Scientist: The standout residue of this site is a tyrosine, set beside a proline between the redox cysteines of a bacterial glutaredoxin.

The target is: MAEVIIYRTQYCPYCDMAKRLFREMEVPFEEIDITHDPEARAELIQRTGGKRTVPQIFINGTSVGGFTDVQALRRSGELDTMLATQ

The starting nanobody is: EVQLVESGGGLVEAGGSLRLSCVASGLTFSRYLMAWFRQVPGQEREFVSHIRWDDGSTYYADSVKGRFTISRDNAKNAMYLQMNELKPDDTAVYYCAAIRISGSGARLDEGDIFWGQGTQVTVSS

Modelled complex:
Amino acid sequence: MAEVIIYRTQYCPYCDMAKRLFREMEVPFEEIDITHDPEARAELIQRTGGKRTVPQIFINGTSVGGFTDVQALRRSGELDTMLATQ
Amino acid sequence: EVQLVESGGGLVEAGGSLRLSCVASGLTFSRYLMAWFRQVPGQEREFVSHIRWDDGSTYYADSVKGRFTISRDNAKNAMYLQMNELKPDDTAVYYCAAIRISGSGARLDEGDIFWGQGTQVTVSS
């Protein structure tokens, strides 16, 4: 079973859209709220190669980008492949 | 300077309707996701709906889907929330928000979220 982690902030509509996408696929996920955690924000920016937006989504530890990136992976079928791999 | 002004709140009986307005100034709309949030005292602000200004695409929280409709008027720089089939649980202060977007997401800095002053909606049973 793949590990899905969604980094988010408190007021983040695109984060809610990402959550809905995984719920519709019946894929469990964890959320990490970084609204009030500047160290976590700095670490996330470093781990994503400089991205300063939310959501940021990790699948099995790999940074796959934000909501629109995941949506594109779903359309290509690559998302299903990543979720099937452990 | 960005300014957001809400109007249209009030007292309404359950089952009734209200239309909220948000007039925006001082922003380049194509760089923002325009949104409605609501807040009950003692709770965090709750997402209600958003509209992406450039393509008009909309999104709704599950709790309001099918009852609320978000729309925009480019000529008036205004966003609207039509609220139908109102329930006592919809009672809250409703806030207009402009959220700066970049690529596939919203910016991390809270300074990129502009809030209106809020308008009270009270739904009596």
């Amino acid at each position: 079973m793949a590990e899905v982690i969604i980094y988010r902030t408190q007021y983040c509509p695109y984060c809610d859209m990402a959550k809905r996408l995984f719920r519709e696929m019946e894929v469990p996920f964890e959320e990490i709220d970084i609204t009030h955690d500047p160290e976590a924000r700095a670490e996330l920016i470093q781990r994503t190669g400089g991205k300063r937006t939310v959501p940021q989504i990790f699948i099995n530890g790999t940074s796959v980008g934000g909501f629109t990136d995941v949506q594109a992976l779903r359309r290509s079928g690559e998302l299903d492949t990543m979720l099937a791999t452990q | 300077e960005v300014q957001l002004v809400e109007s249209g709140g009030g007292l309404v009986e359950a089952g009734g309707s209200l239309r909220l307005s948000c007039v925006a100034s001082g922003l380049t709309f194509s760089r923002y996701l325009m949104a409605w949030f609501r807040q009950v005292p003692g709770q965090e602000r709750e997402f209600v709906s958003h509209i992406r200004w450039d393509d008009g695409s909309t999104y709704y929280a599950d709790s309001v889907k099918g009852r609320f409709t978000i729309s925009r008027d480019n000529a008036k720089n205004a966003m609207y929330l039509q609220m139908n089939e109102l329930k006592p649980d919809d009672t809250a202060v409703y806030y207009c928000a402009a959220i700066r977007i970049s690529g596939s997401g919203a910016r991390l800095d809270e300074g990129d979220i502009f809030w209106g002053q809020g308008t009270q909606v009270t739904v009596s049973s």

Colleague: Numbering runs sequentially along each chain, without an antibody scheme. Every structure and effect here comes from prediction, not measurement. The starting nanobody has no reliable placement on the target.

Scientist: Hypothetically, would L33Y, in the binder's CDR1, make binding worse or better?

Colleague: Worse, by prediction. Neither version docks convincingly, so contacts can't say why.

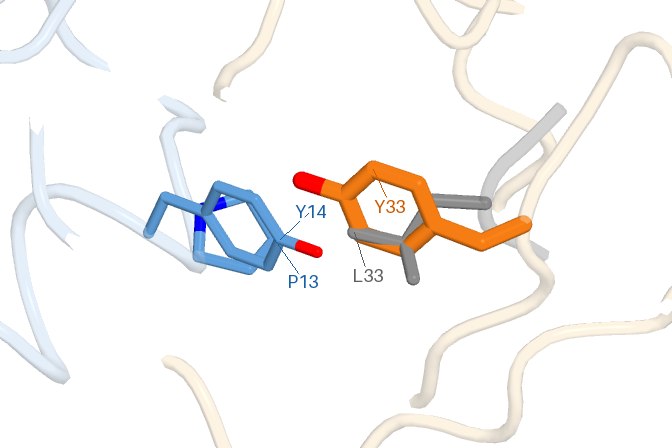
L33Y near target P13 and Y14, with the old side chain gray, the new one orange and target residues blue. Throughout, dashed lines are the polar contacts of just the one model drawn; a bond that most other predictions lack is treated as absent in the text.

Scientist: In the model, does R107D in CDR3 tighten or loosen the complex?

Colleague: Neither, appreciably. The aspartate grazes target R52 and T53, but reversing the charge brings no clear gain.

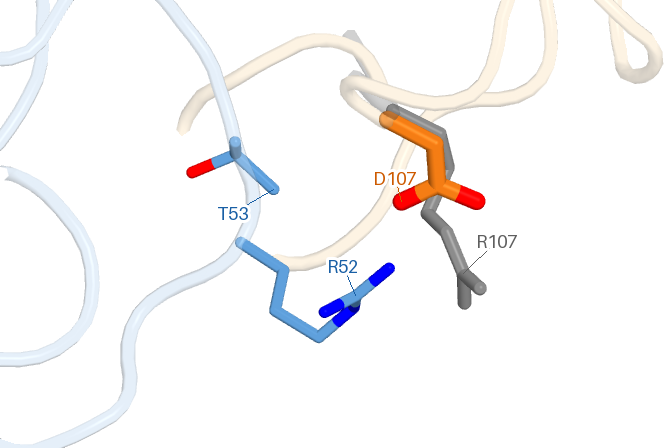
R107D with target R52 and T53.

Scientist: Tell me whether Y59L in CDR2 improves affinity.

Colleague: No, predicted affinity drops. The aromatic ring is gone, but the placement stays too uncertain to identify a lost contact.

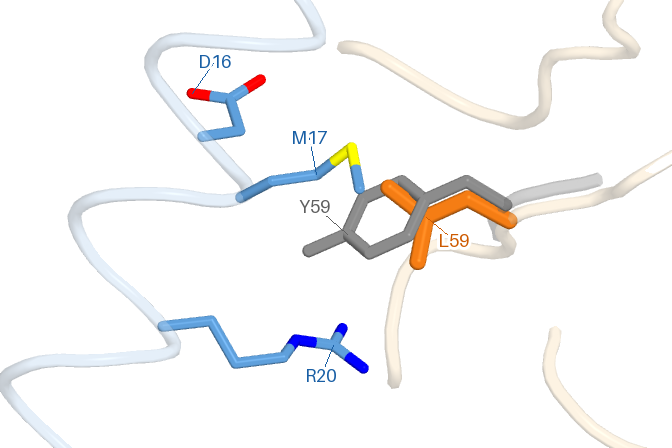
Y59L with target D16, M17 and R20.

Scientist: Is Y59F an upgrade or a downgrade?

Colleague: A sideways move in the prediction. Phenylalanine rests against target M17 and R20, and the hydroxyl seems dispensable at this stage.

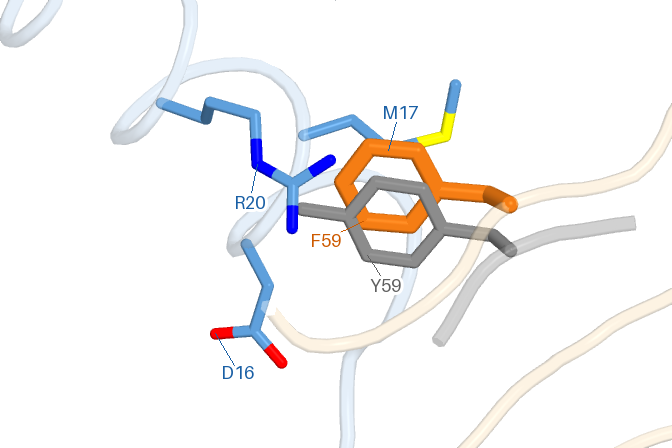
Y59F with target D16, M17 and R20.

Scientist: Quick question: does R107L help binding?

Colleague: No, modelled binding stays about the same, and swapping charge for a hydrophobic group leaves the docking unresolved. The starting sequence remains the working design.

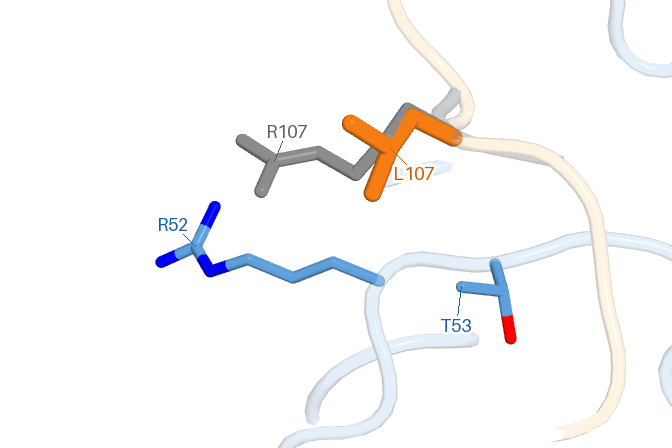
R107L with target R52 and T53.

Scientist: Would S104Y in CDR3 make the binder worse or better?

Colleague: Far better, by prediction. A credible pose emerges, with the tyrosine against target Y14 and T68. Its broad ring probably supplies an anchoring surface that serine lacks. This becomes the working design.

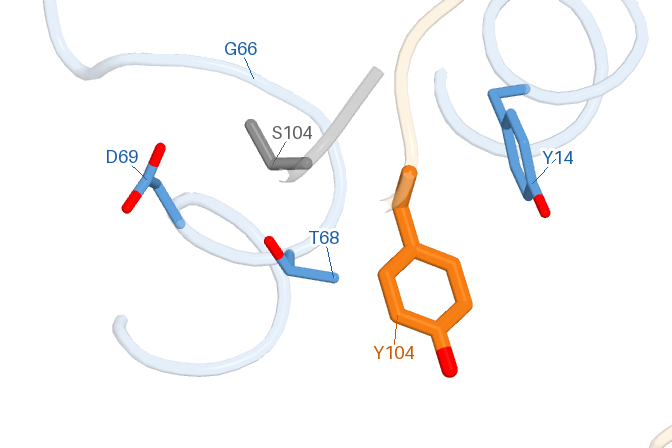
S104Y with target Y14, G66, T68 and D69.

Scientist: Does L108I, further along that loop, tighten or loosen the complex?

Colleague: It tightens the modelled complex. Both side chains nestle among target I34, R52, T53 and V54, with a backbone-to-backbone hydrogen bond to that R52. Isoleucine adds packing against target R41 and I45, though the backbone bond to R41 drops out. Its branching may fit this partly hydrophobic pocket better. The mutation carries forward.

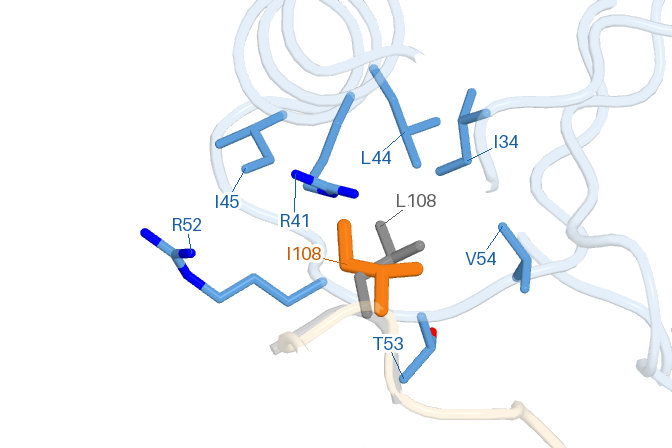
L108I with target I34, R41, L44, I45, R52, T53 and V54.

Scientist: Can you tell me whether R107S improves affinity?

Colleague: Predicted affinity falls. Serine, like arginine, only brushes target R52 and T53. Binder H50 and I101 even gain contact with target Y14, and binder Y104 with target F67, so the contacts don't explain the decline.

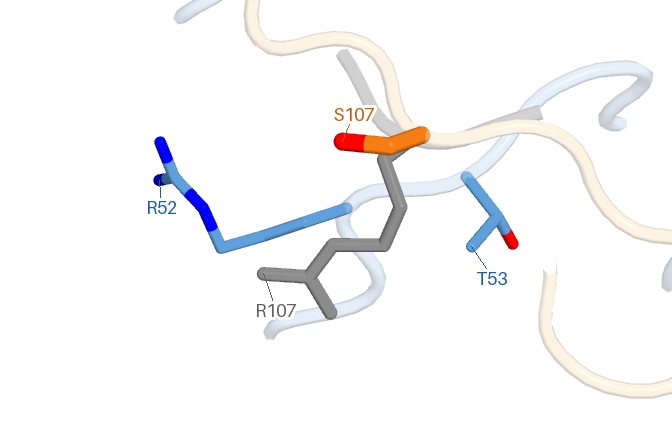
R107S with target R52 and T53.

Scientist: Is A106I, also in CDR3, an upgrade or a downgrade?

Colleague: A predicted upgrade. Alanine offers just a backbone hydrogen bond with target V54. Isoleucine preserves it and reaches target C12 and Y14, plausibly filling space beside the active site. The working design is now S104Y+A106I+L108I.

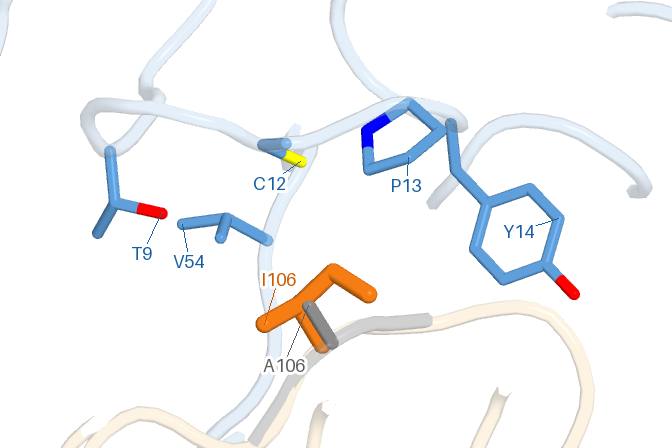
A106I with target T9, C12, P13, Y14 and V54.

Scientist: Does L33I make it bind better?

Colleague: No, far worse in the model. Leucine lies against target P13 and Y14, while isoleucine retains only Y14. Binder D109 also stops packing against target R52, and new contacts from binder Y59 and Y60 to target R20 don't compensate. Branching nearer the backbone may shift how the nanobody sits.

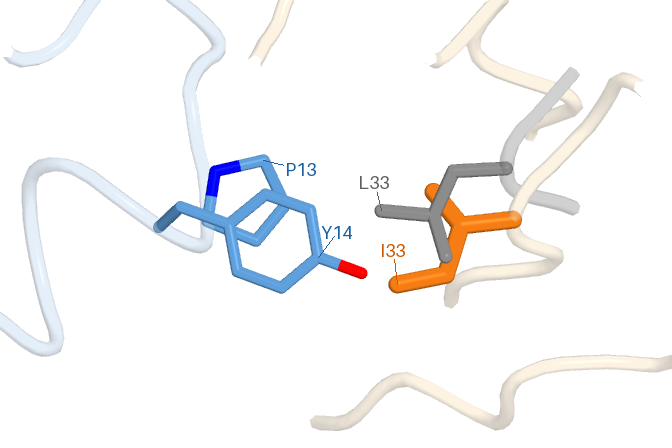
L33I with target P13 and Y14.

Scientist: Hypothetically, is G105S in CDR3 worse or better?

Colleague: Worse, as computed. Glycine skims target Y14, T53 and V54. Serine presses on T53 alone, and binder F47 loses target P13. The loop may need glycine's small size or backbone freedom here.

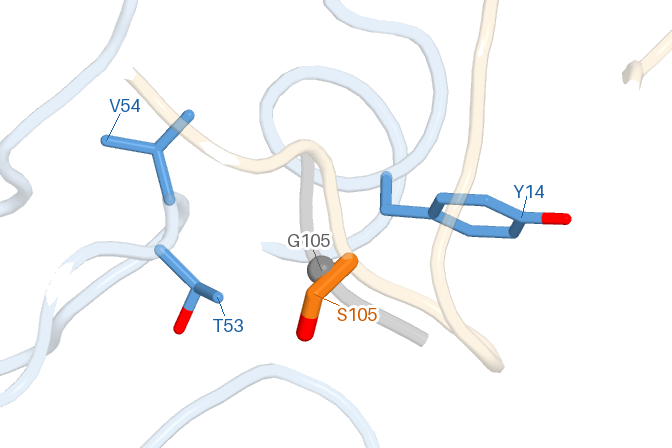
G105S with target Y14, T53 and V54.

Scientist: Does R107Y tighten or loosen the complex?

Colleague: The model has it loosening. Tyrosine turns a glancing touch on target T53 into real packing, while binder Y59 gains packing on target R20 and binder Y104 on target F67. Those additions leave the loss unexplained.

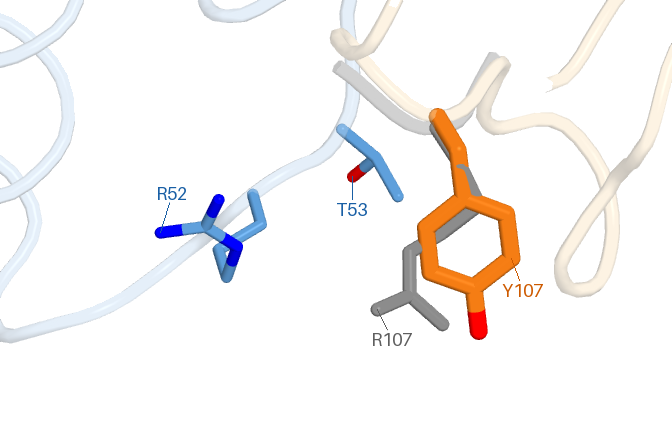
R107Y with target R52 and T53.

Scientist: Tell me whether G103F in CDR3 improves affinity.

Colleague: No, predicted affinity drops sharply. Glycine only just meets target Y14, yet with phenylalanine the docking becomes unreliable. A bulky residue may distort the loop that presents binder Y104.

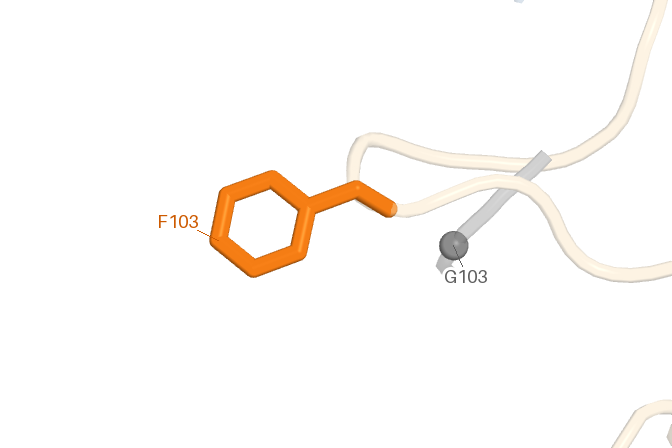
G103F, with no target residue close enough to be drawn.

Scientist: For binding, is Y59K an upgrade or a downgrade?

Colleague: A predicted downgrade. Tyrosine lies on target M17 and hydrogen-bonds to target R20. Lysine keeps the M17 contact but loses the bond, which may contribute.

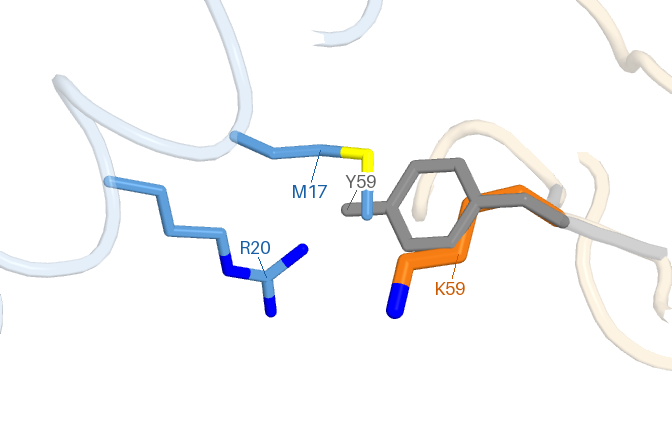
Y59K with target M17 and R20.

Scientist: Quick question: does I106F help binding?

Colleague: No, modelled binding is far worse. Phenylalanine keeps isoleucine's contacts with target C12, Y14 and V54 and adds P13. Binder H50 also gains target Y14, and binder Y59 and Y60 gain contacts with target R20. Nothing lost accounts for it, though the rigid ring may be too large for this spot.

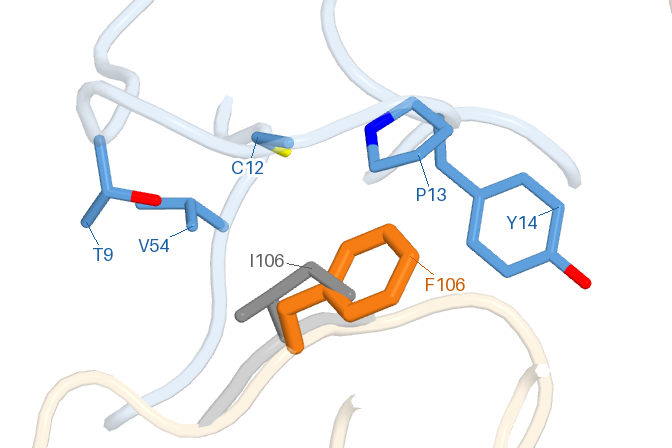
I106F with target T9, C12, P13, Y14 and V54.

Scientist: Would Y104N make the binder worse or better?

Colleague: Far worse, by prediction. Asparagine holds target T68 but lets go of Y14. Binder H50 picks up that tyrosine and binder I106 gains packing on target V54, without rescuing the design. With serine also faring poorly, a large ring against target Y14 looks important.

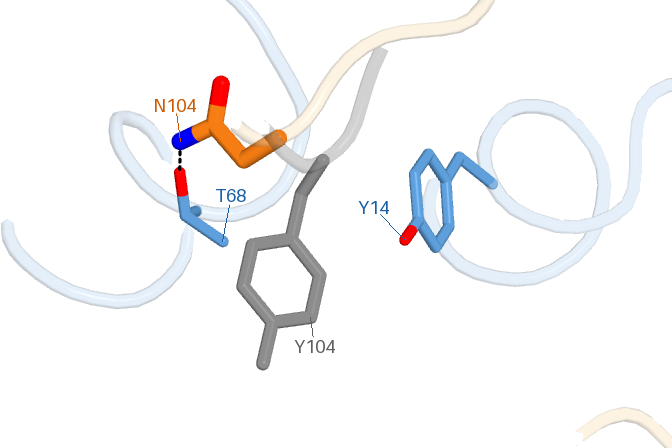
Y104N with target Y14 and T68.

Scientist: In the model, does Y59R tighten or loosen the complex?

Colleague: Neither; it is about unchanged, so the working design keeps tyrosine. Arginine retains target M17, loses the hydrogen bond and puts positive charge near target R20. That bond therefore can't be the whole explanation for lysine's result. Perhaps arginine's flat end partly stands in for a ring.

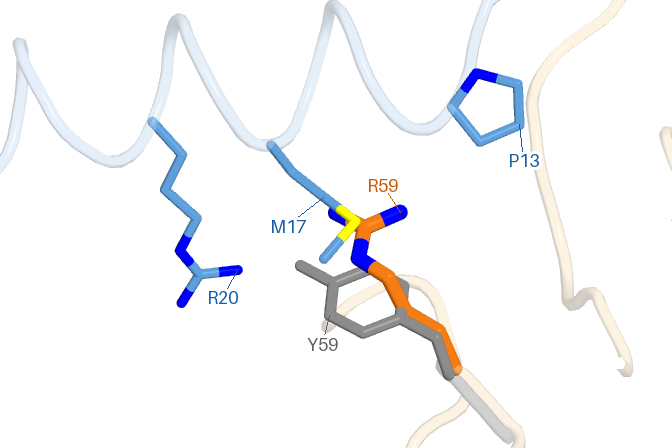
Y59R with target P13, M17 and R20.

Scientist: Which design comes out best overall?

Colleague: S104Y+A106I+L108I, predicted to bind far better than the start and with a confidently modelled interface.

Its sequence is: EVQLVESGGGLVEAGGSLRLSCVASGLTFSRYLMAWFRQVPGQEREFVSHIRWDDGSTYYADSVKGRFTISRDNAKNAMYLQMNELKPDDTAVYYCAAIRISGYGIRIDEGDIFWGQGTQVTVSS

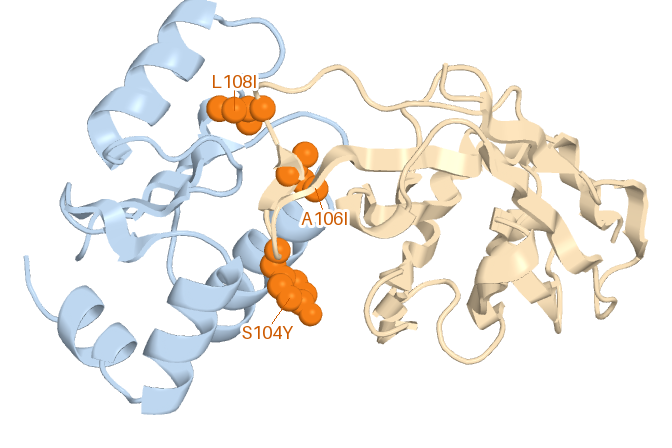
The whole final complex, target pale blue and binder pale orange, with side chains that differ from the start as orange spheres.

Scientist: So what does this target want from a binder?

Colleague: The predictions favor close packing around target C12, P13 and Y14. That means a tyrosine at binder 104, a medium-sized aliphatic residue such as isoleucine at 106, and leucine at 33. Isoleucine at binder 108 suits the pocket around target I34 and V54. Backbone hydrogen bonds secure the loop, from binder 106 to target V54 and from binder 108 to target R52 and, in the final model, R41 again.

Around that core, binder F37, R45, I113 and W115 surround target Y11, and binder F47, H50 and I99 meet target P13. Binder R52 hydrogen-bonds to target Y14, while binder D62 and D109 form salt bridges with target R20 and R52, respectively. No step tests those positions.

The predictions also favor keeping glycine at binder 103 and 105, arginine at 107, and tyrosine at 59, where flat side chains fare better than leucine or lysine. They argue against phenylalanine at 103 or 106, a small polar residue at 104, and isoleucine or tyrosine at 33. Extra contacts alone are a poor guide, since several designs gain them and are still predicted to bind worse.